# Shaping a nanobody against a bacterial GNAT family protein

An arginine projects from a helix of the target, a bacterial GNAT family protein, into the CDR3 loop of the starting nanobody. Beside that helix run two target loops containing prolines and other nonpolar residues. The structures and binding effects described here all come from prediction, not experiment.

Target sequence: MQRPVPISLTGRSIRLDPLQQGDVPALADTVRDGRLWENPYAMTPPPEAMESFVARRLQAVADGSWVAFTVRRLADDKVVGLTNYLTIEPENRRAHIGGTWYAASAQGTVVNPEAKWLLLRHAFDDLDLLGVELRAHVLNTRSRAAIEKLGAKLDGILRQNLILPSGAVRDTAVYSILAAEWPGIRAGLEARLDRDDAHPSV

Starting nanobody: EVQLVESGGGLVQPGGSLRLSCAASDYLDRIDAVGWYRQAPGKGREFVAAIDRRGNTFYADSVKGRFTISRDNSKNTVYLQMNSLRAEDTAVYYCAAEFYSEIYLIYWGQGTQVTVSS

Predicted structure:
Amino acid sequence: MQRPVPISLTGRSIRLDPLQQGDVPALADTVRDGRLWENPYAMTPPPEAMESFVARRLQAVADGSWVAFTVRRLADDKVVGLTNYLTIEPENRRAHIGGTWYAASAQGTVVNPEAKWLLLRHAFDDLDLLGVELRAHVLNTRSRAAIEKLGAKLDGILRQNLILPSGAVRDTAVYSILAAEWPGIRAGLEARLDRDDAHPSV
Amino acid sequence: EVQLVESGGGLVQPGGSLRLSCAASDYLDRIDAVGWYRQAPGKGREFVAAIDRRGNTFYADSVKGRFTISRDNSKNTVYLQMNSLRAEDTAVYYCAAEFYSEIYLIYWGQGTQVTVSS
């Protein structure tokens, strides 16, 4: 099994590029589109914390803990989001896709399905991973529905596994996609992307 | 909820030094990173320095070599040693506790004024 390393992944309408410190201004603008940091369930820094956030993320990449990508929309060459591999376990051939956020104007478009297609294709076809995890707060029904729509299966609920900084105790839903399931999931994603190309969101 | 109390601000001449302190109401080991930000009049709040749970330090380019961030876990306190102060360092300095494991949260202190003038 090969360790995930930061390389660009190019799709039909987006490109995932390795995160760089120079991305700070673009990512600060990205989070202003929809005031993304105001969502209490998101891993999104405010613009003023973006410089520190990127520096810390790049330290985690250098330590081998993360592979971080900007999401760039090709039509206008604009950074519209961030997504990552995290919790990388080369010995178990597993990784977690997460820490993902998009500008509000990019939500509900082909951007997220295509980003997932790129990350899953790379994970299974290039890196030979056995499984990929996706997680959500149990009460985050929107995120859970999106994960289930990919064809991911619920592995379980981690009961009371987090105490939030507010003091609130929460549960975490853990989903996975297995290498044996990827061919069917790939076909479904590609069909979805083909339909979205033929009928752009209006 | 984490409460943060800054101290150590004041008036200082150019070339002088100050040490800011940030006392946290919770153990520093529970906070993913503690940082200092500053806001000059009429400007947005900008990053100055941060120290994470593992002891890694991060600095804005404008303060590298002049400012040093450190932590004392036994006192639940983070320090910002500011040397070779310049007029452009004049600002309200805010301590911030950042959490980013599952969600991103940032708690701010009330701020302490640093004024660098002749």
């Amino acid at each position: 099994m090969q360790r995930p390393v930061p390389i660009s992944l190019t799709g039909r309408s987006i490109r995932l590029d390795p995160l760089q410190q120079g991305d700070v201004p673009a990512l600060a603008d990205t989070v202003r589109d929809g005031r993304l940091w105001e969502n209490p369930y998101a891993m999104t820094p405010p613009p003023e914390a973006m410089e520190s956030f990127v520096a810390r993320r790049l330290q985690a990449v250098a330590d081998g803990s993360w592979v971080a990508f900007t999401v760039r929309r090709l039509a206008d060459d604009k950074v519209v989001g961030l997504t990552n591999y995290l919790t990388i376990e080369p010995e178990n051939r597993r990784a977690h896709i997460g820490g993902t956020w998009y500008a509000a104007s990019a939500q509900g478009t082909v951007v997220n399905p295509e980003a997932k297609w790129l990350l899953l294709r790379h994970a299974f076809d290039d890196l030979d991973l056995l499984g990929v995890e996706l997680r959500a707060h149990v009460l985050n029904t929107r995120s859970r529905a999106a994960i289930e729509k990919l064809g991911a299966k619920l592995d379980g609920i981690l009961r009371q596994n987090l105490i939030l900084p507010s003091g609130a105790v929460r549960d975490t839903a853990v989903y996975s996609i297995l290498a044996a399931e990827w061919p069917g999931i790939r076909a479904g994603l590609e069909a979805r992307l083909d339909r979205d190309d033929a009928h752009p969101s209006v | 909820e984490v409460q943060l109390v800054e101290s150590g601000g004041g008036l200082v001449q150019p070339g002088g030094s100050l040490r800011l302190s940030c006392a946290a109401s919770d153990y520093l080991d529970r906070i993913d990173a503690v940082g200092w930000y500053r806001q000059a009049p009429g400007k947005g709040r900008e990053f100055v320095a941060a120290i994470d749970r593992r002891g890694n330090t991060f600095y804005a380019d404008s303060v590298k070599g002049r400012f040093t961030i450190s932590r004392d876990n036994s006192k639940n306190t983070v320090y910002l040693q500011m040397n070779s102060l310049r007029a452009e360092d004049t600002a309200v300095y805010y301590c911030a506790a950042e959490f980013y494991s599952e969600i991103y949260l940032i708690y701010w202190g009330q701020g302490t004024q640093v004024t660098v003038s002749s």

Numbering runs sequentially along each chain, with no antibody scheme. The arginine is target R56, and changes always refer to the binder. Each design is built on and compared with the baseline, the best sequence so far.

## Design 1

The change is I to V at position 103, where the CDR3 isoleucine rests against target Y41 and L164. In terms of binding, this presumably makes the nanobody superior to the starting sequence. Valine keeps Y41 and gives up L164. A smaller branched side chain may fit more easily, though the contacts show no obvious gain. V103 enters the baseline.

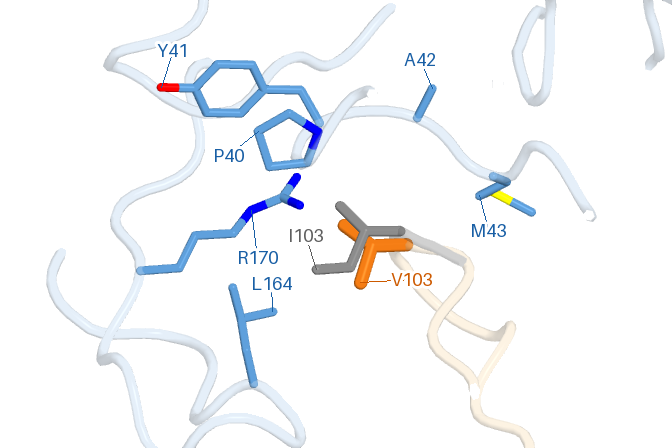
I to V at position 103 near target Y41 and L164, with the old side chain gray, the new one orange and target residues blue. The close-ups each come from a single predicted structure, whose polar contacts are dashed; the text follows the consensus of the predictions, so the two can differ.

## Design 2

This design combines N to K at position 56, Y to F at 100 and V to T at 103. Binder N56 grazes target Q59, Y100 lies against and hydrogen-bonds to target R56, and V103 touches target Y41. Predicted recognition of the target is far poorer. No reliable pose emerges, so the loss of the tyrosine hydroxyl is only one possible cause.

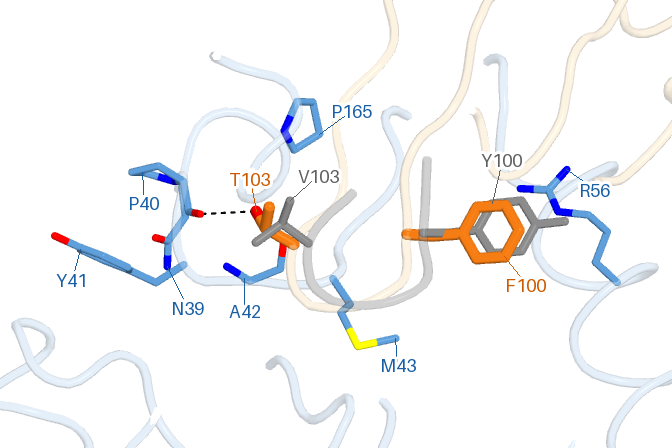
V to T at position 103 and Y to F at 100, with target Y41, M43 and R56.

## Design 3

The change is E to D at position 102, whose CDR3 glutamate touches target L162 and forms a salt bridge with R170. With aspartate, the nanobody is predicted to bind much less tightly. The shorter acid retains both partners, so the contacts do not explain the drop.

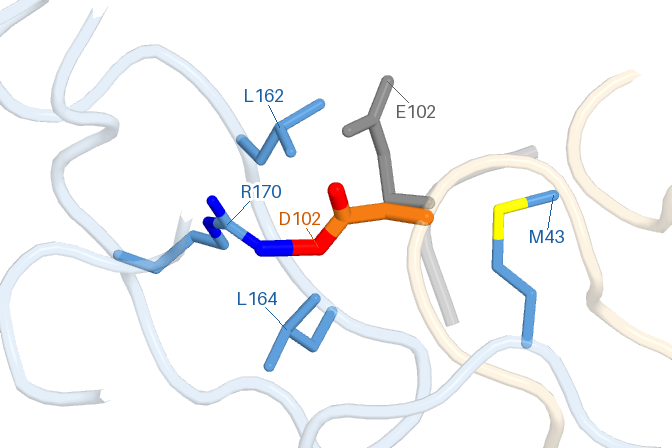
E to D at position 102, near target L162 and R170.

## Design 4

The change is I to V at position 106, a CDR3 residue leaning on target P46. Computed affinity decreases sharply from the baseline. Valine makes no lasting target contact. Isoleucine's extra carbon may help it reach the target or support the loop's shape.

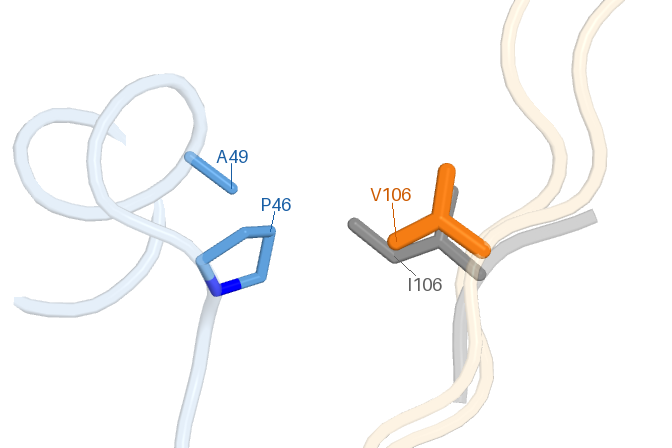
I to V at position 106, beside target P46 and A49.

## Design 5

This design has E to K at position 98, Y to F at 100 and S to N at 101. E98 forms a salt bridge with target R56, Y100 hydrogen-bonds to it, and S101 brushes target M43. The modelled variant engages the target far less strongly than the baseline. Its placement is uncertain. Reversing a charge beside the arginine is a plausible cause, but is not tested alone.

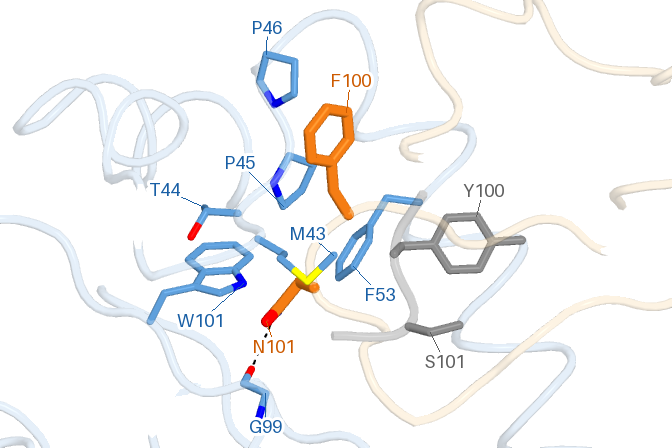
Y to F at position 100 and S to N at 101, with target M43, P45 and F53.

## Design 6

The changes are Y to R at position 100, Y to M at 104 and I to V at 106. Both tyrosines hydrogen-bond to target R56, and I106 touches target P46. Y104 also pairs its backbone with target A42 and lies across M43 through P46, A49 and F53. Together, the changes are a major setback for predicted binding. No convincing complex forms. V106 is already costly alone, and an arginine near target R56 or the missing ring at 104 could add to the damage.

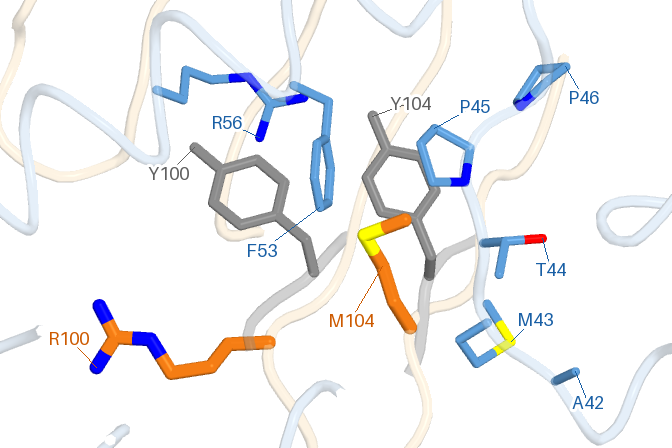
Y to M at position 104 and Y to R at 100, with target M43, P45, F53 and R56.

## Design 7

This design combines A to G at position 33, Y to L at 100 and E to R at 102. A33 in CDR1 skims target R56, Y100 hydrogen-bonds to it, and E102 pairs with target R170. For binding, the combination presumably leaves the nanobody inferior to the baseline. G33 still skims the arginine, L100 meets target F53, and R102 sits near the like-charged target R135. Y104 also loses its hydrogen bond to target R56. Repulsion and lost polar contacts may both contribute.

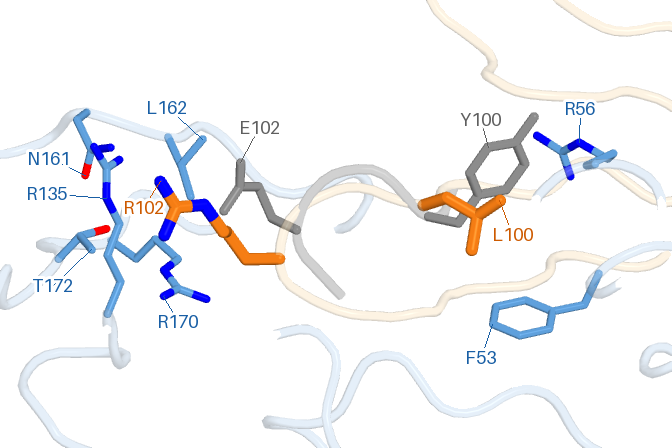
E to R at position 102 and Y to L at 100, with target F53, R56, R135 and R170.

## Design 8

The changes are F to L at position 99 and Y to K at 107. Both rings rest on target P165, and Y107 also hydrogen-bonds to its backbone. Modelled recognition is much poorer. L99 keeps the proline contact, but K107 disengages, and Y104 loses target A49 and R56. Aromatic faces stack well on proline, so either missing ring could matter.

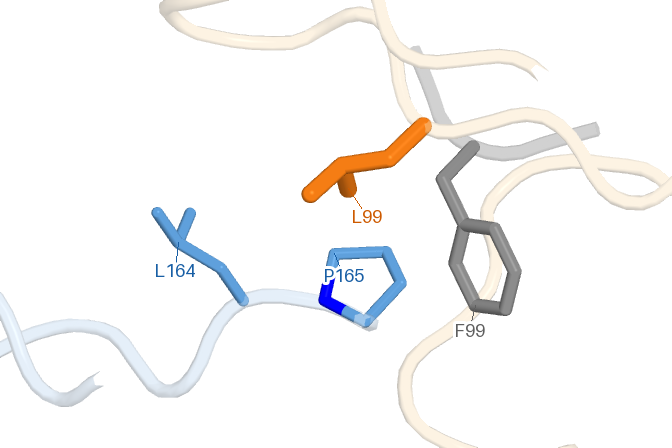
F to L at position 99, beside target L164 and P165.

## Design 9

The changes are N to Y at position 56 and Y to E at 100. The CDR2 asparagine only grazes target Q59, while the tyrosine hydrogen-bonds to target R56. With this pair, the nanobody is predicted to bind more tightly. Binder Y56 lies against target Q59 and D63, hydrogen-bonding to D63, and E100 forms salt bridges with target R56 and R57. These gains seem to outweigh contacts lost by Y104 and I106, though the credit cannot be divided. Both changes join the baseline.

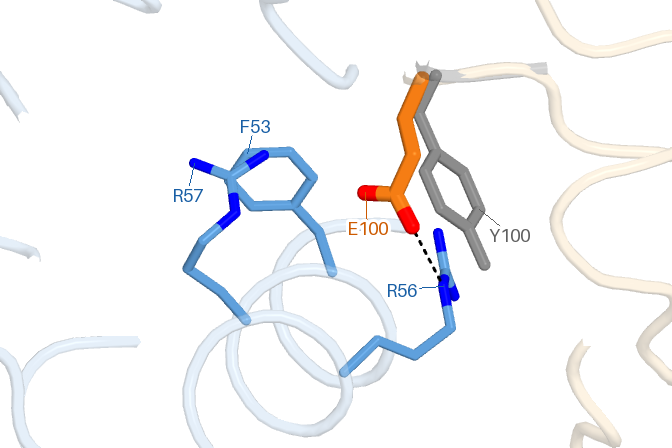
Y to E at position 100, with target F53, R56 and R57.

## Design 10

The change is E to G at position 102, removing the side chain that meets target L162 and R170. Predicted affinity is roughly maintained. Glycine only brushes target Y41, M43 and L162, while E98 gains a hydrogen bond to target S52 and E100 reaches F53. The R170 salt bridge appears dispensable, perhaps because these gains compensate. The baseline keeps E102.

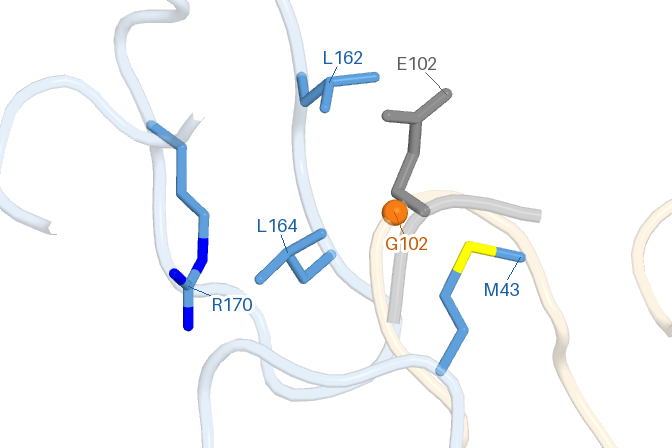
E to G at position 102, near target M43, L162 and R170.

## Design 11

The change is S to I at position 101, where serine lightly touches target M43. The modelled variant engages the target about as strongly as the baseline. Isoleucine settles on target L162, and E98 and E100 make the same gains as in design 10. There seems to be room for a nonpolar group, without clear benefit. The baseline keeps S101.

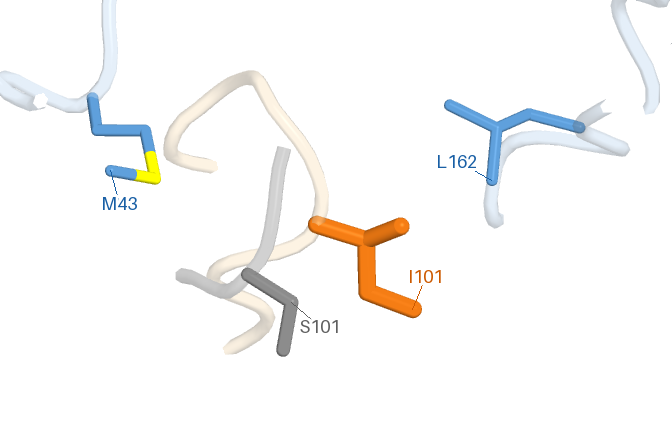
S to I at position 101, with target M43 and L162.

## Design 12

The changes are F to D at position 58 and E to L at 100. F58 in CDR2 covers target A55, R56 and Q59, and E100 pairs with target R56 and R57. This combination is a large setback for computed binding. D58 lands near the like-charged target E51, and L100 touches target F53 and R56 without salt bridges. The pose shifts, separating binder Y56 from target D63 and F99 from P165. Both changes probably disturb the fit along the helix.

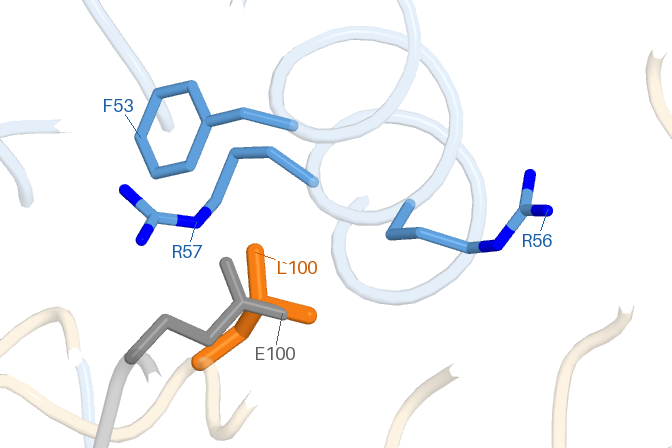
E to L at position 100, with target F53, R56 and R57.

## Design 13

This design has Y to W at position 56, F to S at 99 and I to V at 106. Binder Y56 meets target Q59 and D63, F99 rests on P165, and I106 now just grazes A49. For binding, the result is presumably far inferior to the baseline. W56 keeps Q59 but loses D63, S99 has no stable contact, and V106 brushes P165. Each may contribute, and V106 is already unfavorable alone.

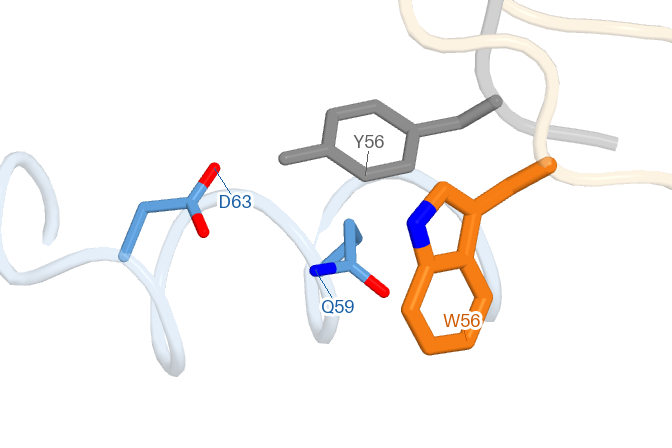
Y to W at position 56, beside target Q59 and D63.

## Design 14

The changes are V to F at position 103 and L to F at 105, residues touching target Y41 and P165 respectively. Predicted recognition is poorer. Yet F103 spreads across target P40, Y41, H137, L162 and L164, and F105 meets L164 and P165. The added bulk may crowd the loop, consistent with valine outperforming isoleucine at 103.

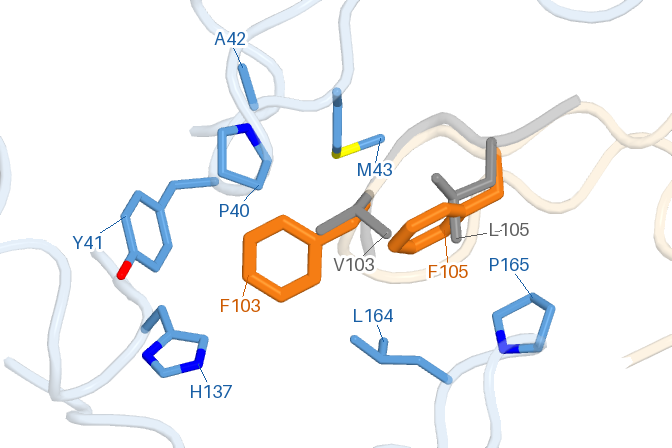
V to F at position 103 and L to F at 105, with target Y41, H137, L164 and P165.

## Design 15

The change is R to S at position 53, a CDR2 residue with no consistent target contact. With serine, the nanobody is predicted to bind about as tightly. Serine also stays clear of the target, which likely explains the indifference. The baseline keeps R53.

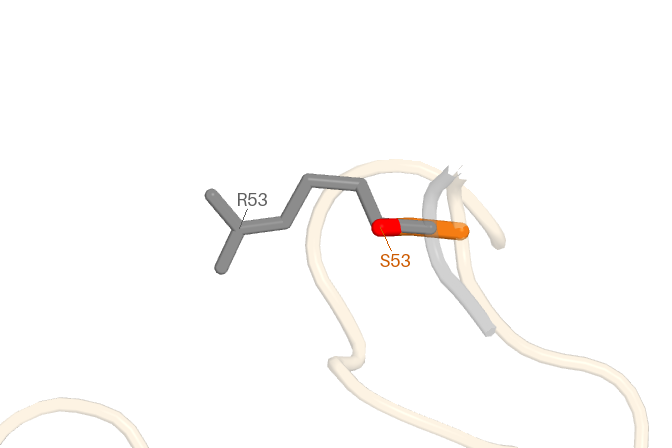
R to S at position 53, with no target residue near enough to draw.

## Design 16

The changes are E to M at position 100 and Y to M at 104. E100 pairs with target R56 and R57, while Y104 spans target M43 through P46 and F53. Computed affinity falls steeply. M100 touches target F53 and R56 but forms no salt bridge. M104 keeps the backbone hydrogen bond to target A42 yet misses P46 and F53. Flexible, neutral methionine seems a poor substitute for the acid, the ring or both.

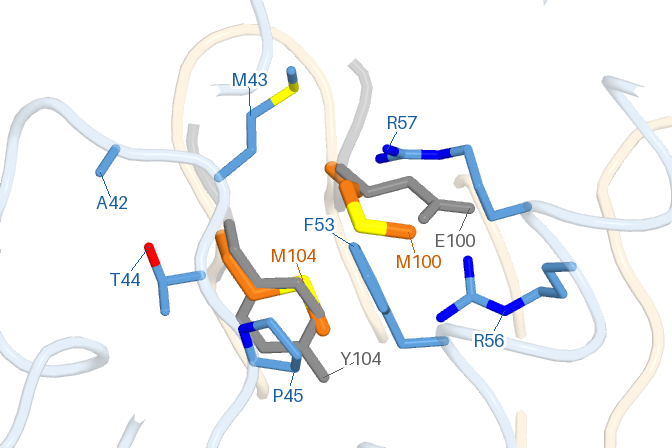
Y to M at position 104 and E to M at 100, with target P45, F53, R56 and R57.

## Design 17

This design combines R to N at position 54, S to I at 101 and E to G at 102. R54 in CDR2 forms a salt bridge with target D63, S101 brushes M43, and E102 pairs with R170. The modelled variant engages the target more strongly than the baseline. N54 leaves the interface, I101 rests on target L164 and P165, and G102 makes only light contacts. E98 gains target S52, and E100 gains M43 and F53.

Glycine's flexibility may let its neighbor find a better seat. However, I101 and G102 are each neutral alone and N54 is never isolated, so the cause stays open. All three enter the baseline.

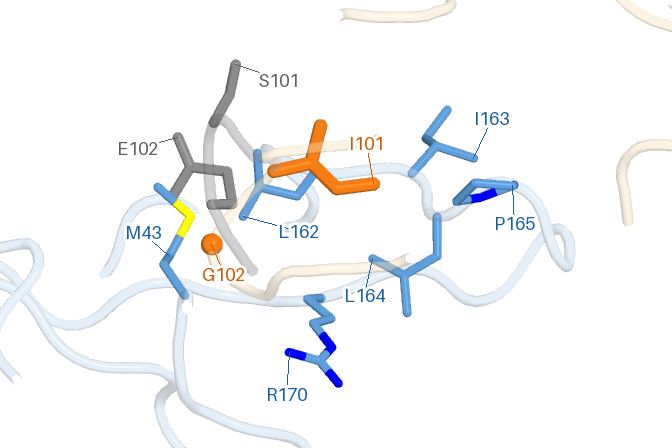
E to G at position 102 and S to I at 101, with target L162, L164, P165 and R170.

## Design 18

The change is A to D at position 33, where alanine sits against target R56. Aspartate is a severe setback for predicted binding. It forms a salt bridge with that arginine and a hydrogen bond to target S52, but E98 loses S52 and framework R45 loses its salt bridge to target E48. Another acid may compete with E98 and E100 and be costly to bury.

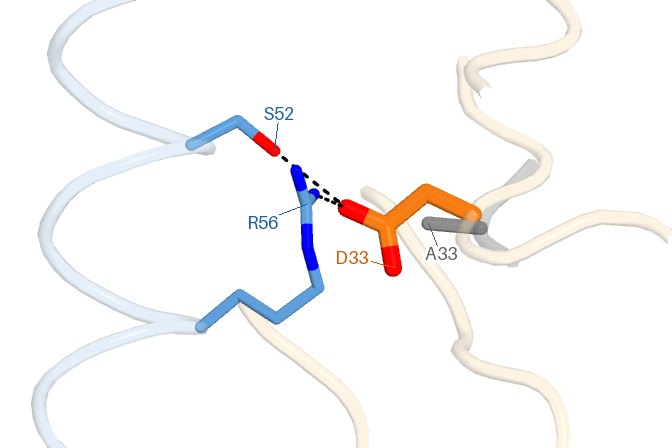
A to D at position 33, beside target S52 and R56.

## What the target wants

Design 17 is the best overall, with predicted binding far better than the start and a confidently modelled interface. It carries N54, Y56, E100, I101, G102 and V103.

Final nanobody: EVQLVESGGGLVQPGGSLRLSCAASDYLDRIDAVGWYRQAPGKGREFVAAIDRNGYTFYADSVKGRFTISRDNSKNTVYLQMNSLRAEDTAVYYCAAEFEIGVYLIYWGQGTQVTVSS

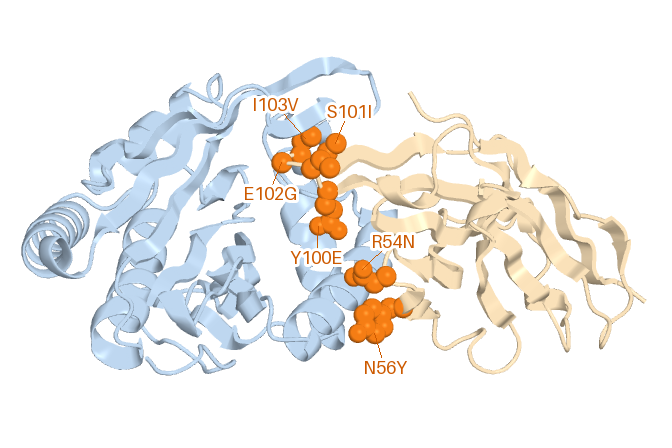
The final complex, with the target pale blue, the binder pale orange and side chains that differ from the start as orange spheres.

On the target helix, the predictions favor binder glutamates at 98 and 100 around R56, with E100 also reaching R57. They favor a small alanine at binder position 33, F58 against the helix, and tyrosine at 56 to hydrogen-bond with target D63.

On the target loops, they favor binder Y104 across M43 through P46, and binder F99, I101, L105 and Y107 around P165. Valine suits position 103 and isoleucine 106. Much of this evidence comes from combined changes, so individual roles remain inferred. Binder R53 appears dispensable, as do the salt bridges from positions 54 and 102.

The predictions disfavor aspartate at 33 or 102 and valine at 106. Less directly, they argue against positive charges facing the target's arginines, removing the interface's aromatic rings, and enlarging 103 and 105 together. An added contact or salt bridge does not by itself improve predicted binding.